Sequential Edits to a 74-Residue Minibinder Against the Translation Inhibitor RaiA

The target was the bacterial ribosome-associated translation inhibitor RaiA, in a form that may be one domain of the whole protein.

Target sequence: MKTDIRGVKKLISPAIREHAKRRIHFALGRFEDRILSLTLRLSDPNGPRGGKDKCCKIEAKLRGPSALFVEETGADLYAAIDLAVERLGHAIRRHVEKRKDVPRRAQPVFGWANLRE

Starting binder sequence: DAEELFRSLPRRDQRNAVEYARNLVEFLAGEPEEELEEDAAEFYRDNFRGYLSDEEARELAREMVRYQRRRRRQ

In silico complex, binder last:
């Protein structure tokens, strides 16, 4: 399962990388055959203002073909990662258990005229 | 020619390509366009390998991301 962790370097320590990989393995390992790749984006949007201000966004590219996007915040990056990975696990489980082709919102067919504008 | 590439996909894959790019642009609205293009190119390359070359997937991704970003602003 390909995993990419992005964000400003000061947020991404070796300990954070190891924690994220460990949590992904425990929570998502059973879906390894369904997951093409995971991209985690770590950020601190509120900075020193405090509160729940650390953010983890995860993009999961799945077979079949589809993608799921989750975002969580926490008091620190470890908490944000834990919450985001857990939410993703629930989202993947629901996606796997649904009947095929249950779109949340339909887009118009992509028109060639719109592409050229 | 991204239009031709898009229309060469089966109808289901056309819908998946549009849906992915729309969600990607909404989810990563604050990120640089080239990062979105790389994510989309990887998705199209991996899922449309039987229809598109790696370069064709990149071309489609660039135009699709551009389209979705314009659509959000209109």
């Amino acid at each position: 399962m390909k995993t990419d962790i992005r964000g400003v370097k000061k947020l991404i320590s070796p300990a954070i990388r190891e924690h994220a990989k460990r949590r992904i393995h425990f929570a998502l390992g059973r879906f390894e055959d369904r997951i093409l790749s995971l991209t985690l984006r770590l950020s601190d949007p509120n900075g020193p203002r405090g509160g729940k201000d650390k953010c983890c966004k995860i993009e999961a590219k799945l077979r079949g073909p589809s993608a799921l996007f989750v975002e969580e915040t926490g008091a620190d990056l470890y908490a944000a990662i834990d919450l985001a990975v857990e939410r993703l696990g629930h989202a993947i489980r629901r996606h796997v258990e649904k009947r095929k082709d249950v779109p949340r919102r339909a887009q118009p067919v992509f028109g060639w005229a719109n592409l050229r504008e | 020619d991204a239009e031709e590439l898009f229309r060469s996909l089966p109808r289901r894959d056309q819908r998946n390509a549009v849906e992915y790019a729309r969600n990607l642009v909404e989810f990563l609205a604050g990120e640089p366009e080239e990062e979105l293009e790389e994510d989309a190119a990887e998705f199209y390359r991996d899922n449309f390998r039987g229809y598109l070359s790696d370069e064709e997937a990149r071309e489609l991704a660039r135009e699709m991301v551009r389209y979705q970003r314009r659509r959000r602003r209109q």

The structures described here were computed rather than measured, and so was every effect on binding, which was judged from how a structure prediction model rated the interface.

The first candidate carried E26Y/D39H, one edit on helix 2 of the binder and one on helix 3. For the E26Y/D39H variant, the interface with the target was predicted to bind worse than that of the starting design, which stayed the best design so far. Binder Glu26 had no steady contact with the target. Binder Asp39 formed salt bridges with target Arg6 and Arg41, and its backbone hydrogen-bonded to target Lys61, although it also sat near the like charge of target Glu59. The model could not place either new side chain reliably. The loss of a negative charge facing two arginines probably mattered, but the two edits were not separated.

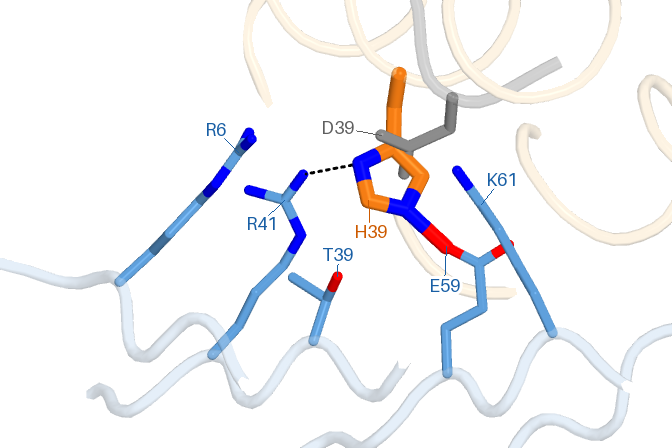
Close-up of D39H, with the old side chain in gray, the new one in orange and target residues including Arg6, Arg41, Glu59 and Lys61 in blue. Here and below, any dashes link polar atoms that lie close in one sampled model; only those that persist from model to model count as bonds in the text.

The second candidate, R22Y/E42Y, also changed helices 2 and 3. With R22Y/E42Y in place, the binder was predicted to underperform the best design so far, which was still the starting one. Binder Arg22 had only a like charge nearby, target Arg105. Binder Glu42 formed salt bridges with target Lys2 and Lys61. Neither tyrosine was given a dependable position in the model. Tyrosine is neutral and cannot replace an acid's salt bridges to two lysines, which may account for the loss, though R22Y could have contributed.

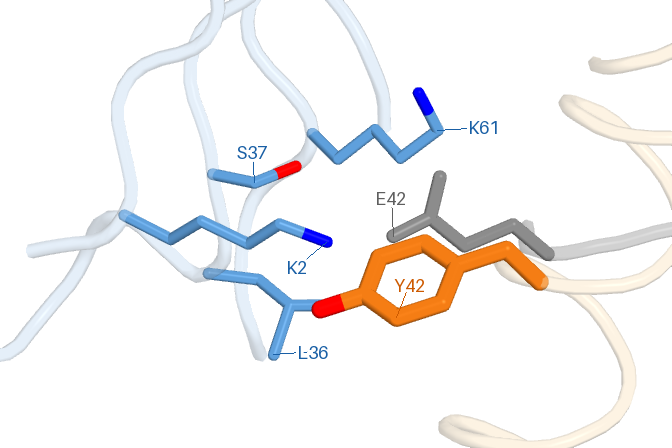
Close-up of E42Y, showing the old and new side chains near target Lys2, Leu36, Ser37 and Lys61.

The third candidate combined D46L, near the end of helix 3, with R49G in the loop that follows. Modeling suggested that, upon D46L/R49G, the binder gained affinity for the target, and this candidate became the best design so far. Binder Asp46 had made only marginal contact with target Leu36, whereas Leu46 rested firmly against it. Position 49 had no steady contact before or after. Binder Glu42 also gained contact with target Lys61, and Glu63 with target Trp112, while the backbone hydrogen bond from Asp39 to Lys61 was lost. A greasy side chain suits target Leu36 better than a charged one, which is a likely reason for the gain, but the share owed to R49G is unknown.

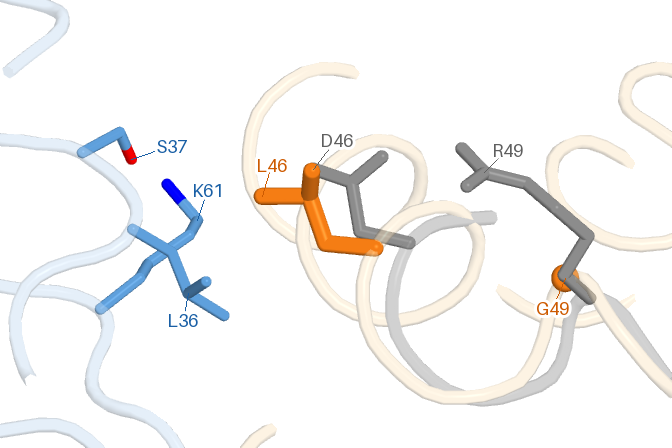
Close-up of D46L and R49G, with target Leu36, Ser37 and Lys61 drawn.

The fourth candidate was E42S/Y67F, with edits on helices 3 and 4. The pair E42S/Y67F appeared detrimental to binding in the predictions, and the best design so far was unchanged. Binder Glu42 had salt bridges with target Lys2 and Lys61. Ser42 kept only a slight touch on Lys61. Binder Tyr67 had lain against target Phe110 and Leu115, while Phe67 contacted Asn114 and Leu115. The contact between binder Glu63 and target Trp112 also disappeared. Serine is short and uncharged, so the lost salt bridges are a plausible cause, but the effect of Y67F cannot be told apart.

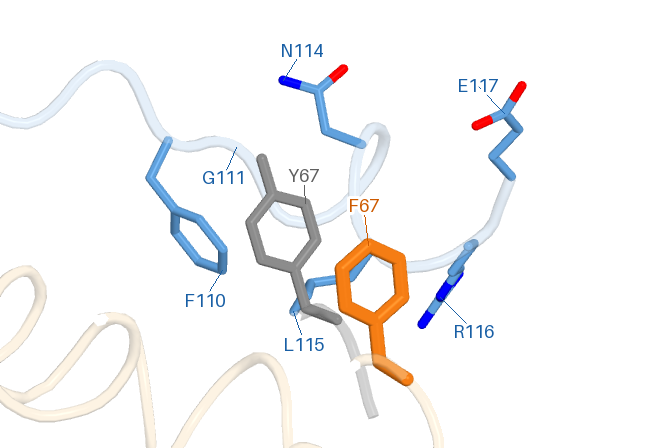
Close-up of Y67F, with target residues including Phe110, Asn114 and Leu115 drawn around the old and new side chains.

The fifth candidate made a single edit, A57S, on helix 4. For the A57S variant, the interface with the target was predicted to bind about as well as that of the best design so far, which was kept. Neither Ala57 nor Ser57 had a steady contact with the target. Elsewhere, the side chain of binder Arg12 lost a hydrogen bond to the backbone of target Gly64, with no visible penalty. A small side chain replaced by another small one away from the interface would be expected to change little.

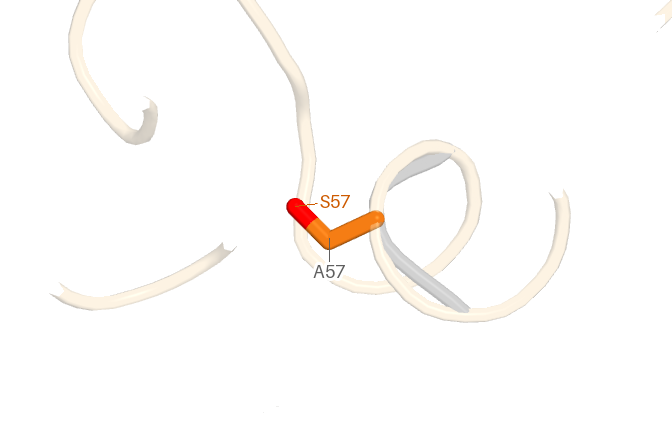
Close-up of A57S, with the old binder laid onto the new pose and no target residue close enough to be drawn.

The sixth candidate, N23R/N47S, paired an edit on helix 2 with one on helix 3. With N23R/N47S in place, the binder was predicted to outperform the best design so far and took over that role. Binder Asn23 had rested on target Phe69. Arg23 kept that contact, and its side chain added a hydrogen bond to the backbone of target Ala67. Position 47 touched target Pro65 both as asparagine and as serine. The backbone of binder Phe27 gained a hydrogen bond to target Lys57, and its ring gained contact with Ile58. Against this, Arg12 lost its hydrogen bond to the backbone of Gly64, and Asn16 lost its firm contact with Pro65. The longer, polar arginine offers a reasonable explanation, but N47S came with it and may have helped.

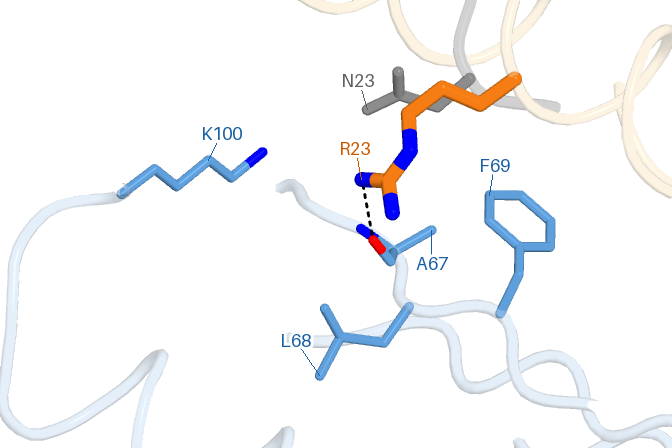
Close-up of N23R, with target Ala67, Leu68, Phe69 and Lys100 drawn.

The seventh candidate tested F27M alone, near the end of helix 2. Modeling suggested that, upon F27M, the binder lost affinity for the target, so the best design so far remained in place. Binder Phe27 had contacted target Lys57, Ile58, Phe69 and Val70, with a backbone hydrogen bond to Lys57. Met27 kept the hydrogen bond but touched only Phe69. The binder's pose also shifted, bringing binder Leu28 against Lys57 and binder Phe43 against Ala67. Methionine is greasy but has no aromatic ring, and it apparently could not fill the same space.

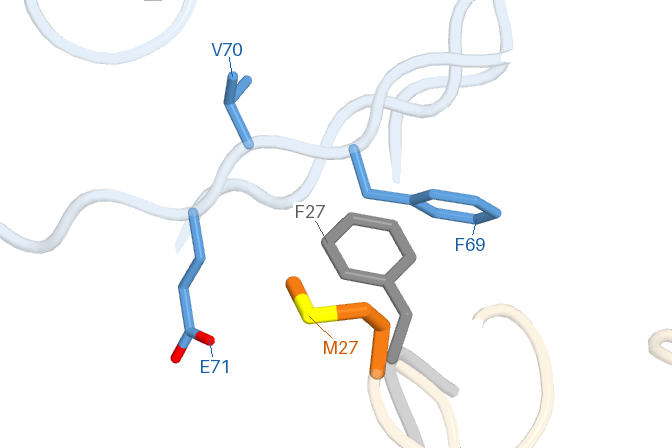
Close-up of F27M, with the old binder laid onto the new pose and target Phe69, Val70 and Glu71 drawn.

The eighth candidate was Y20A/E35L, on helices 2 and 3. The Y20A/E35L pair appeared strongly detrimental to binding in the predictions, and the best design so far was retained. Binder Tyr20 had hydrogen-bonded to target Glu59 and lain against Glu59, Ala67 and Phe69, while binder Glu35 formed a salt bridge with target Arg41. In the candidate, neither replacement had a trustworthy position. Alanine removes both the ring and the hydroxyl, and leucine removes the charge, so both edits probably cost something, in proportions that remain unknown.

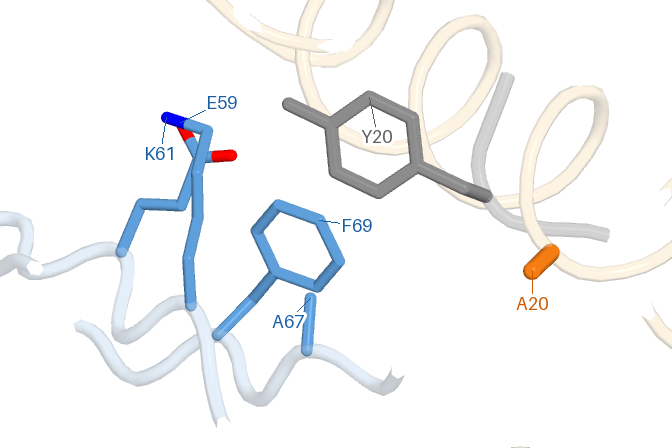
Close-up of Y20A, with the variant laid onto the earlier design's pose and target Glu59, Lys61, Ala67 and Phe69 drawn.

The ninth candidate joined F27L on helix 2 to L60Q on helix 4. For the F27L/L60Q variant, the interface with the target was predicted to bind far worse, and the best design so far did not change. Binder Phe27 supplied the contacts with target Lys57, Ile58, Phe69 and Val70 already described, while Leu60 had no steady contact. The model settled on no reliable arrangement for either new residue. Leucine is smaller than phenylalanine and lacks its ring, which may explain part of the loss, though L60Q is not cleared of blame.

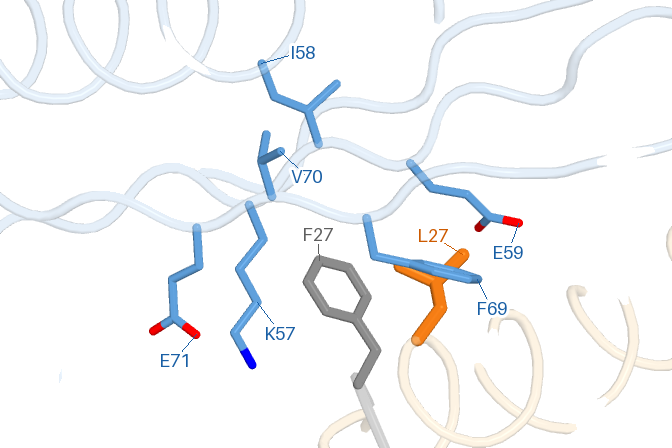
Close-up of F27L, with the variant laid onto the earlier design's pose and target residues including Lys57, Ile58, Phe69 and Val70 drawn.

The tenth candidate, R11L/F43L, changed helices 2 and 3. With R11L/F43L in place, the binder was predicted to fall far short of the best design so far, which was carried forward unchanged. Binder Arg11 had no steady contact with the target. Binder Phe43 lay against target Lys61, Pro65 and Ser66. Neither leucine could be placed with confidence. The smaller, non-aromatic side chain at position 43 is a likely contributor, but the pair does not isolate it.

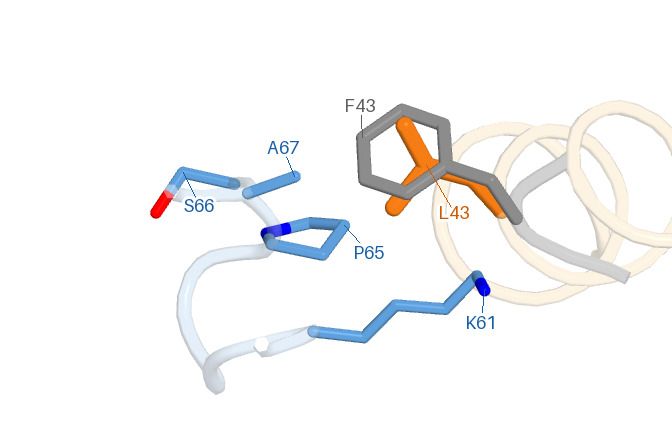
Close-up of F43L, with target Lys61, Pro65, Ser66 and Ala67 drawn.

The eleventh candidate was F43Q/Y67D, on helices 3 and 4. Modeling suggested that, upon F43Q/Y67D, the binder lost a great deal of affinity for the target, and the best design so far stood. Binder Phe43 had its contacts with target Lys61, Pro65 and Ser66. Binder Tyr67 touched Asn114 and Leu115, and its side chain hydrogen-bonded to the backbone of Asn114. Both replacements lacked a credible position. Each edit swapped an aromatic ring for a polar or charged group at a partly greasy contact, so either could have done harm.

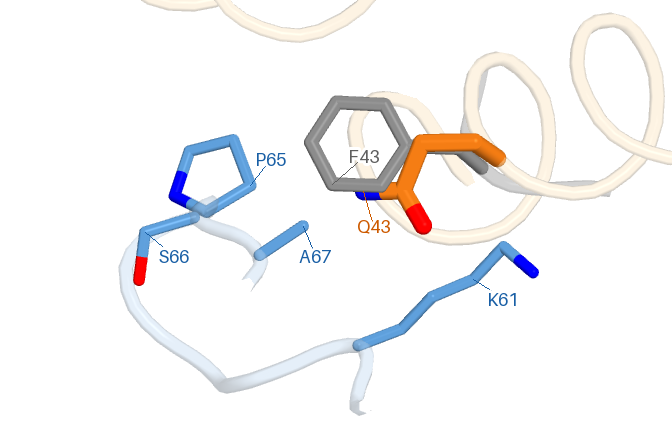
Close-up of F43Q, with the variant laid onto the earlier design's pose and target Lys61, Pro65, Ser66 and Ala67 drawn.

The twelfth candidate carried R58E alone, on helix 4. R58E appeared inconsequential for binding in the predictions, and the best design so far was kept. Neither Arg58 nor Glu58 had a steady contact with the target. Even a full reversal of charge seems tolerable here, presumably because the position lies away from the interface.

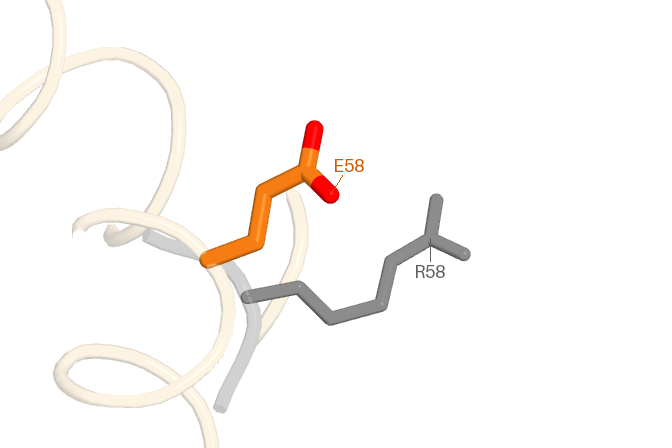
Close-up of R58E, showing the old and new side chains with no target residue close enough to be drawn.

The thirteenth candidate made one edit, N16A, on helix 2. For the N16A variant, the interface with the target was predicted to bind better, and it became the best design so far. Binder Asn16 had made only a faint contact with target Pro65, whereas Ala16 sat closely against it. Binder Phe48 also gained contact with the same proline. A small nonpolar side chain suits proline better than a polar amide, which probably accounts for the gain.

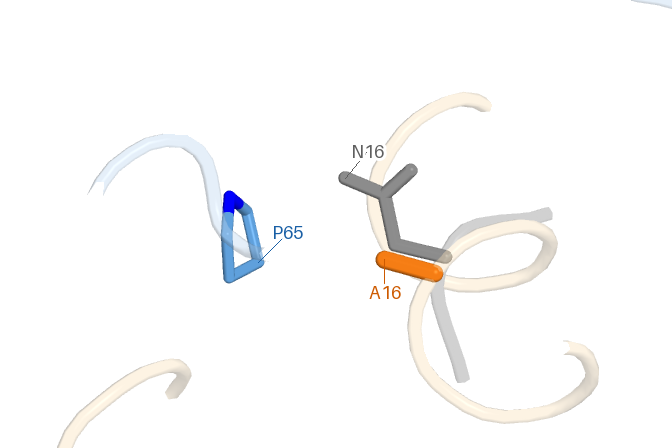
Close-up of N16A, with target Pro65 drawn beside the old and new side chains.

The fourteenth candidate was L24Q/R71I, on helices 2 and 4. With L24Q/R71I in place, the binder was predicted to underperform the best design so far, which was unchanged. Both Leu24 and Gln24 contacted target Phe69. Binder Arg71 had only grazed target Leu115, and Ile71 had no steady contact. Binder Phe27 lost its contacts with target Lys57, Ile58 and Val70, while binder Glu31 gained one with Arg41. A polar glutamine is a poorer match for the ring of Phe69, which may have contributed, but the edits were not tested apart.

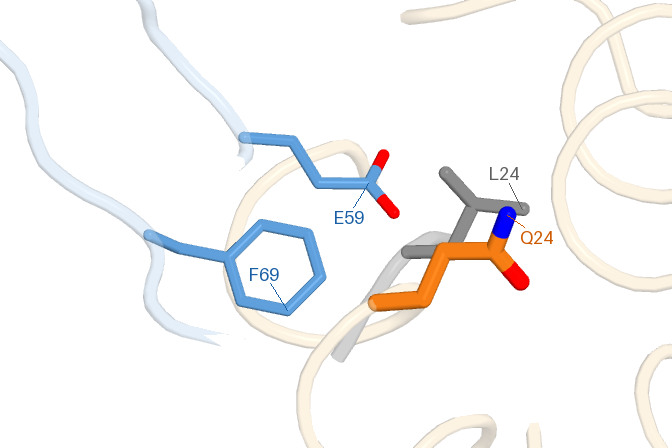
Close-up of L24Q, with target Glu59 and Phe69 drawn.

The fifteenth candidate, R23N/S47H, restored the original asparagine on helix 2 and placed a histidine on helix 3. Modeling suggested that, upon R23N/S47H, the binder lost affinity for the target, and the best design so far stayed as it was. Asn23 kept contact with target Phe69 but lost the hydrogen bond that the arginine side chain had made to the backbone of Ala67. His47 touched target Leu36 and Pro65, and its side chain hydrogen-bonded to the backbone of Leu62. Binder Phe27 lost its backbone hydrogen bond to Lys57 and its contact with Ile58 while gaining one with Glu71, and Phe48 lost Pro65. The added histidine contacts evidently did not compensate, and the shorter side chain at position 23 is one possible reason.

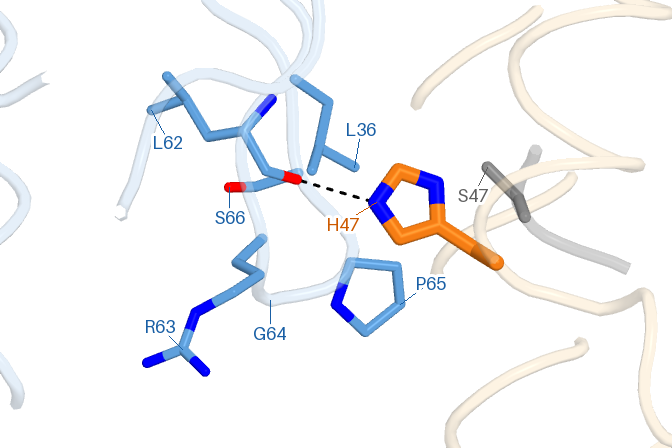
Close-up of S47H, with target residues including Leu36, Leu62 and Pro65 drawn.

The sixteenth candidate was R23E/F43Y, again on helices 2 and 3. The R23E/F43Y pair appeared severely detrimental to binding in the predictions, leaving the best design so far in place. Glu23 still touched target Phe69 but lost the side-chain hydrogen bond to the backbone of Ala67. Tyr43 kept the contacts of Phe43 with target Lys61, Pro65 and Ser66. Binder Phe27 lost Ile58, and binder Leu60 lost Trp112. These changes do not fully explain so large a drop, and the two edits cannot be separated.

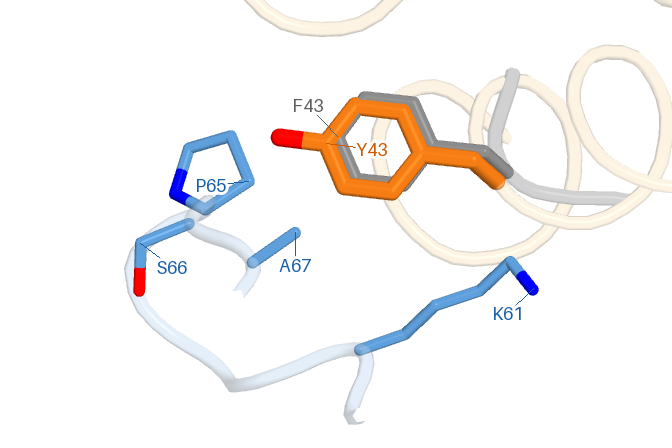
Close-up of F43Y, with target Lys61, Pro65, Ser66 and Ala67 drawn.

The seventeenth candidate combined E35P and F43M, both on helix 3. For the E35P/F43M variant, the interface with the target was predicted to bind far worse, and the best design so far was retained. Binder Glu35 had formed salt bridges with target Arg6 and Arg41, and Phe43 had its usual contacts with Lys61, Pro65 and Ser66. No firm position emerged for either new residue. Proline carries no charge to pair with the arginines and tends to disrupt helices, so E35P may have done much of the damage, with F43M adding an unknown share.

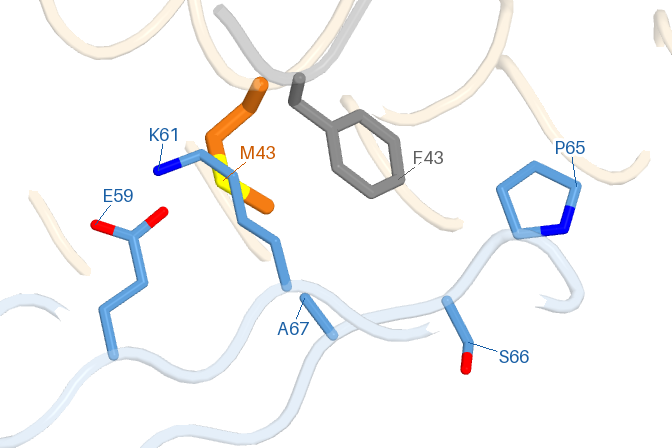
Close-up of F43M, with the variant laid onto the earlier design's pose and target residues including Lys61, Pro65 and Ser66 drawn.

The eighteenth candidate tested M64L alone, on helix 4. With M64L in place, the binder was predicted to underperform the best design so far, which did not change. Binder Met64 had lain against target Trp112, whereas Leu64 contacted Phe110 instead. Both side chains are greasy, so polarity is not the issue. The shorter leucine may simply be a poorer fit beside the tryptophan.

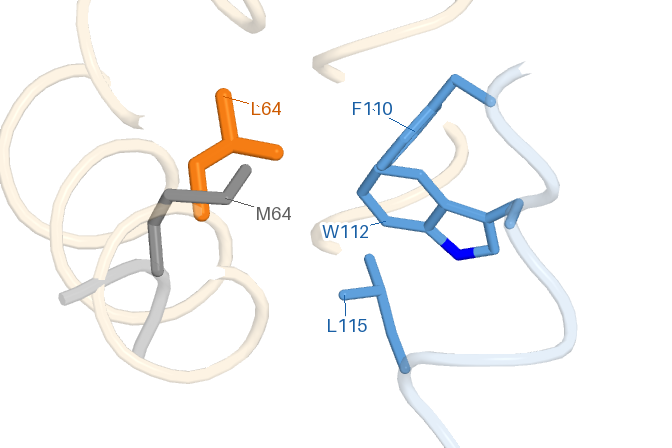
Close-up of M64L, with target Phe110, Trp112 and Leu115 drawn.

The nineteenth candidate made the single edit F43G on helix 3. Modeling suggested that, upon F43G, the binder lost a great deal of affinity for the target, and the best design so far was kept. Phe43 had contacted target Lys61, Pro65 and Ser66, while Gly43 had no reliable position. Glycine has no side chain to cover this surface, and because the edit stood alone, the predicted loss can be assigned to it.

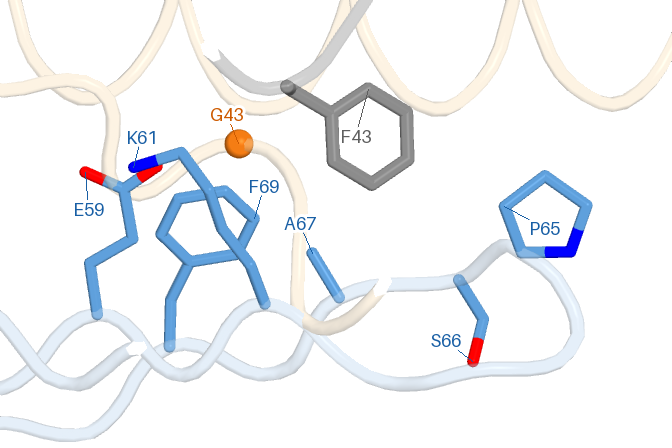
Close-up of F43G, with the variant laid onto the earlier design's pose and target residues including Lys61, Pro65 and Ser66 drawn.

The best design overall was the N16A candidate, which also carried D46L, R49G, N23R and N47S. It was predicted to bind far better than the starting design, and the model was confident of its interface.

Best binder sequence: DAEELFRSLPRRDQRAAVEYARRLVEFLAGEPEEELEEDAAEFYRLSFGGYLSDEEARELAREMVRYQRRRRRQ

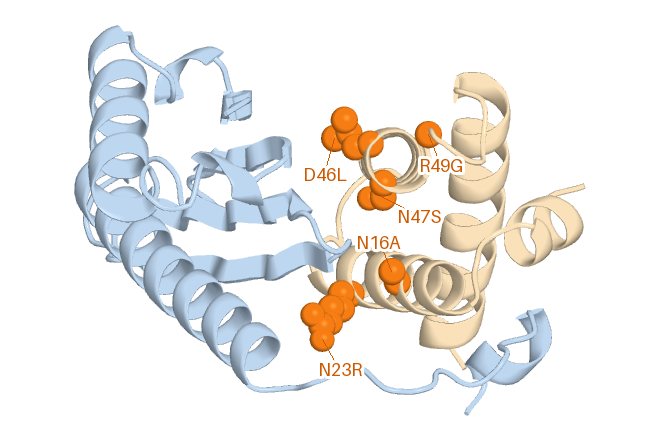
The whole complex of the best design, with the target in pale blue, the binder in pale orange and the side chains that differ from the start as orange spheres.

Taken together, the predictions favor a binder that keeps large aromatic side chains at positions 27 and 43. Phe27 covers target Lys57, Ile58, Phe69 and Val70, and methionine alone weakened it. Phe43 covers Lys61, Pro65 and Ser66; removing its side chain was very costly, and every other replacement tried there also fared far worse, though always alongside a second edit. Tyr20 appears valuable beside Glu59, Ala67 and Phe69, and Met64 is preferred to leucine near Trp112.

The predictions also favor acids at positions 35, 39 and 42, facing target Arg6, Arg41, Lys2 and Lys61. Neutral replacements at 35 and 42, and histidine at 39, accompanied losses, but only in paired edits. Small or greasy side chains suit the nonpolar spots: alanine at 16 against Pro65, on the evidence of a single edit, and probably leucine at 46 against Leu36. Arginine at 23 looks better than asparagine or glutamate, again with the doubt that paired edits leave. Positions 57 and 58 seem free to vary, at least for the edits tried. What to avoid, on this evidence, is trimming the aromatic side chains, neutralizing the acids that face the target's basic residues, or leaving polar groups against its proline and leucine.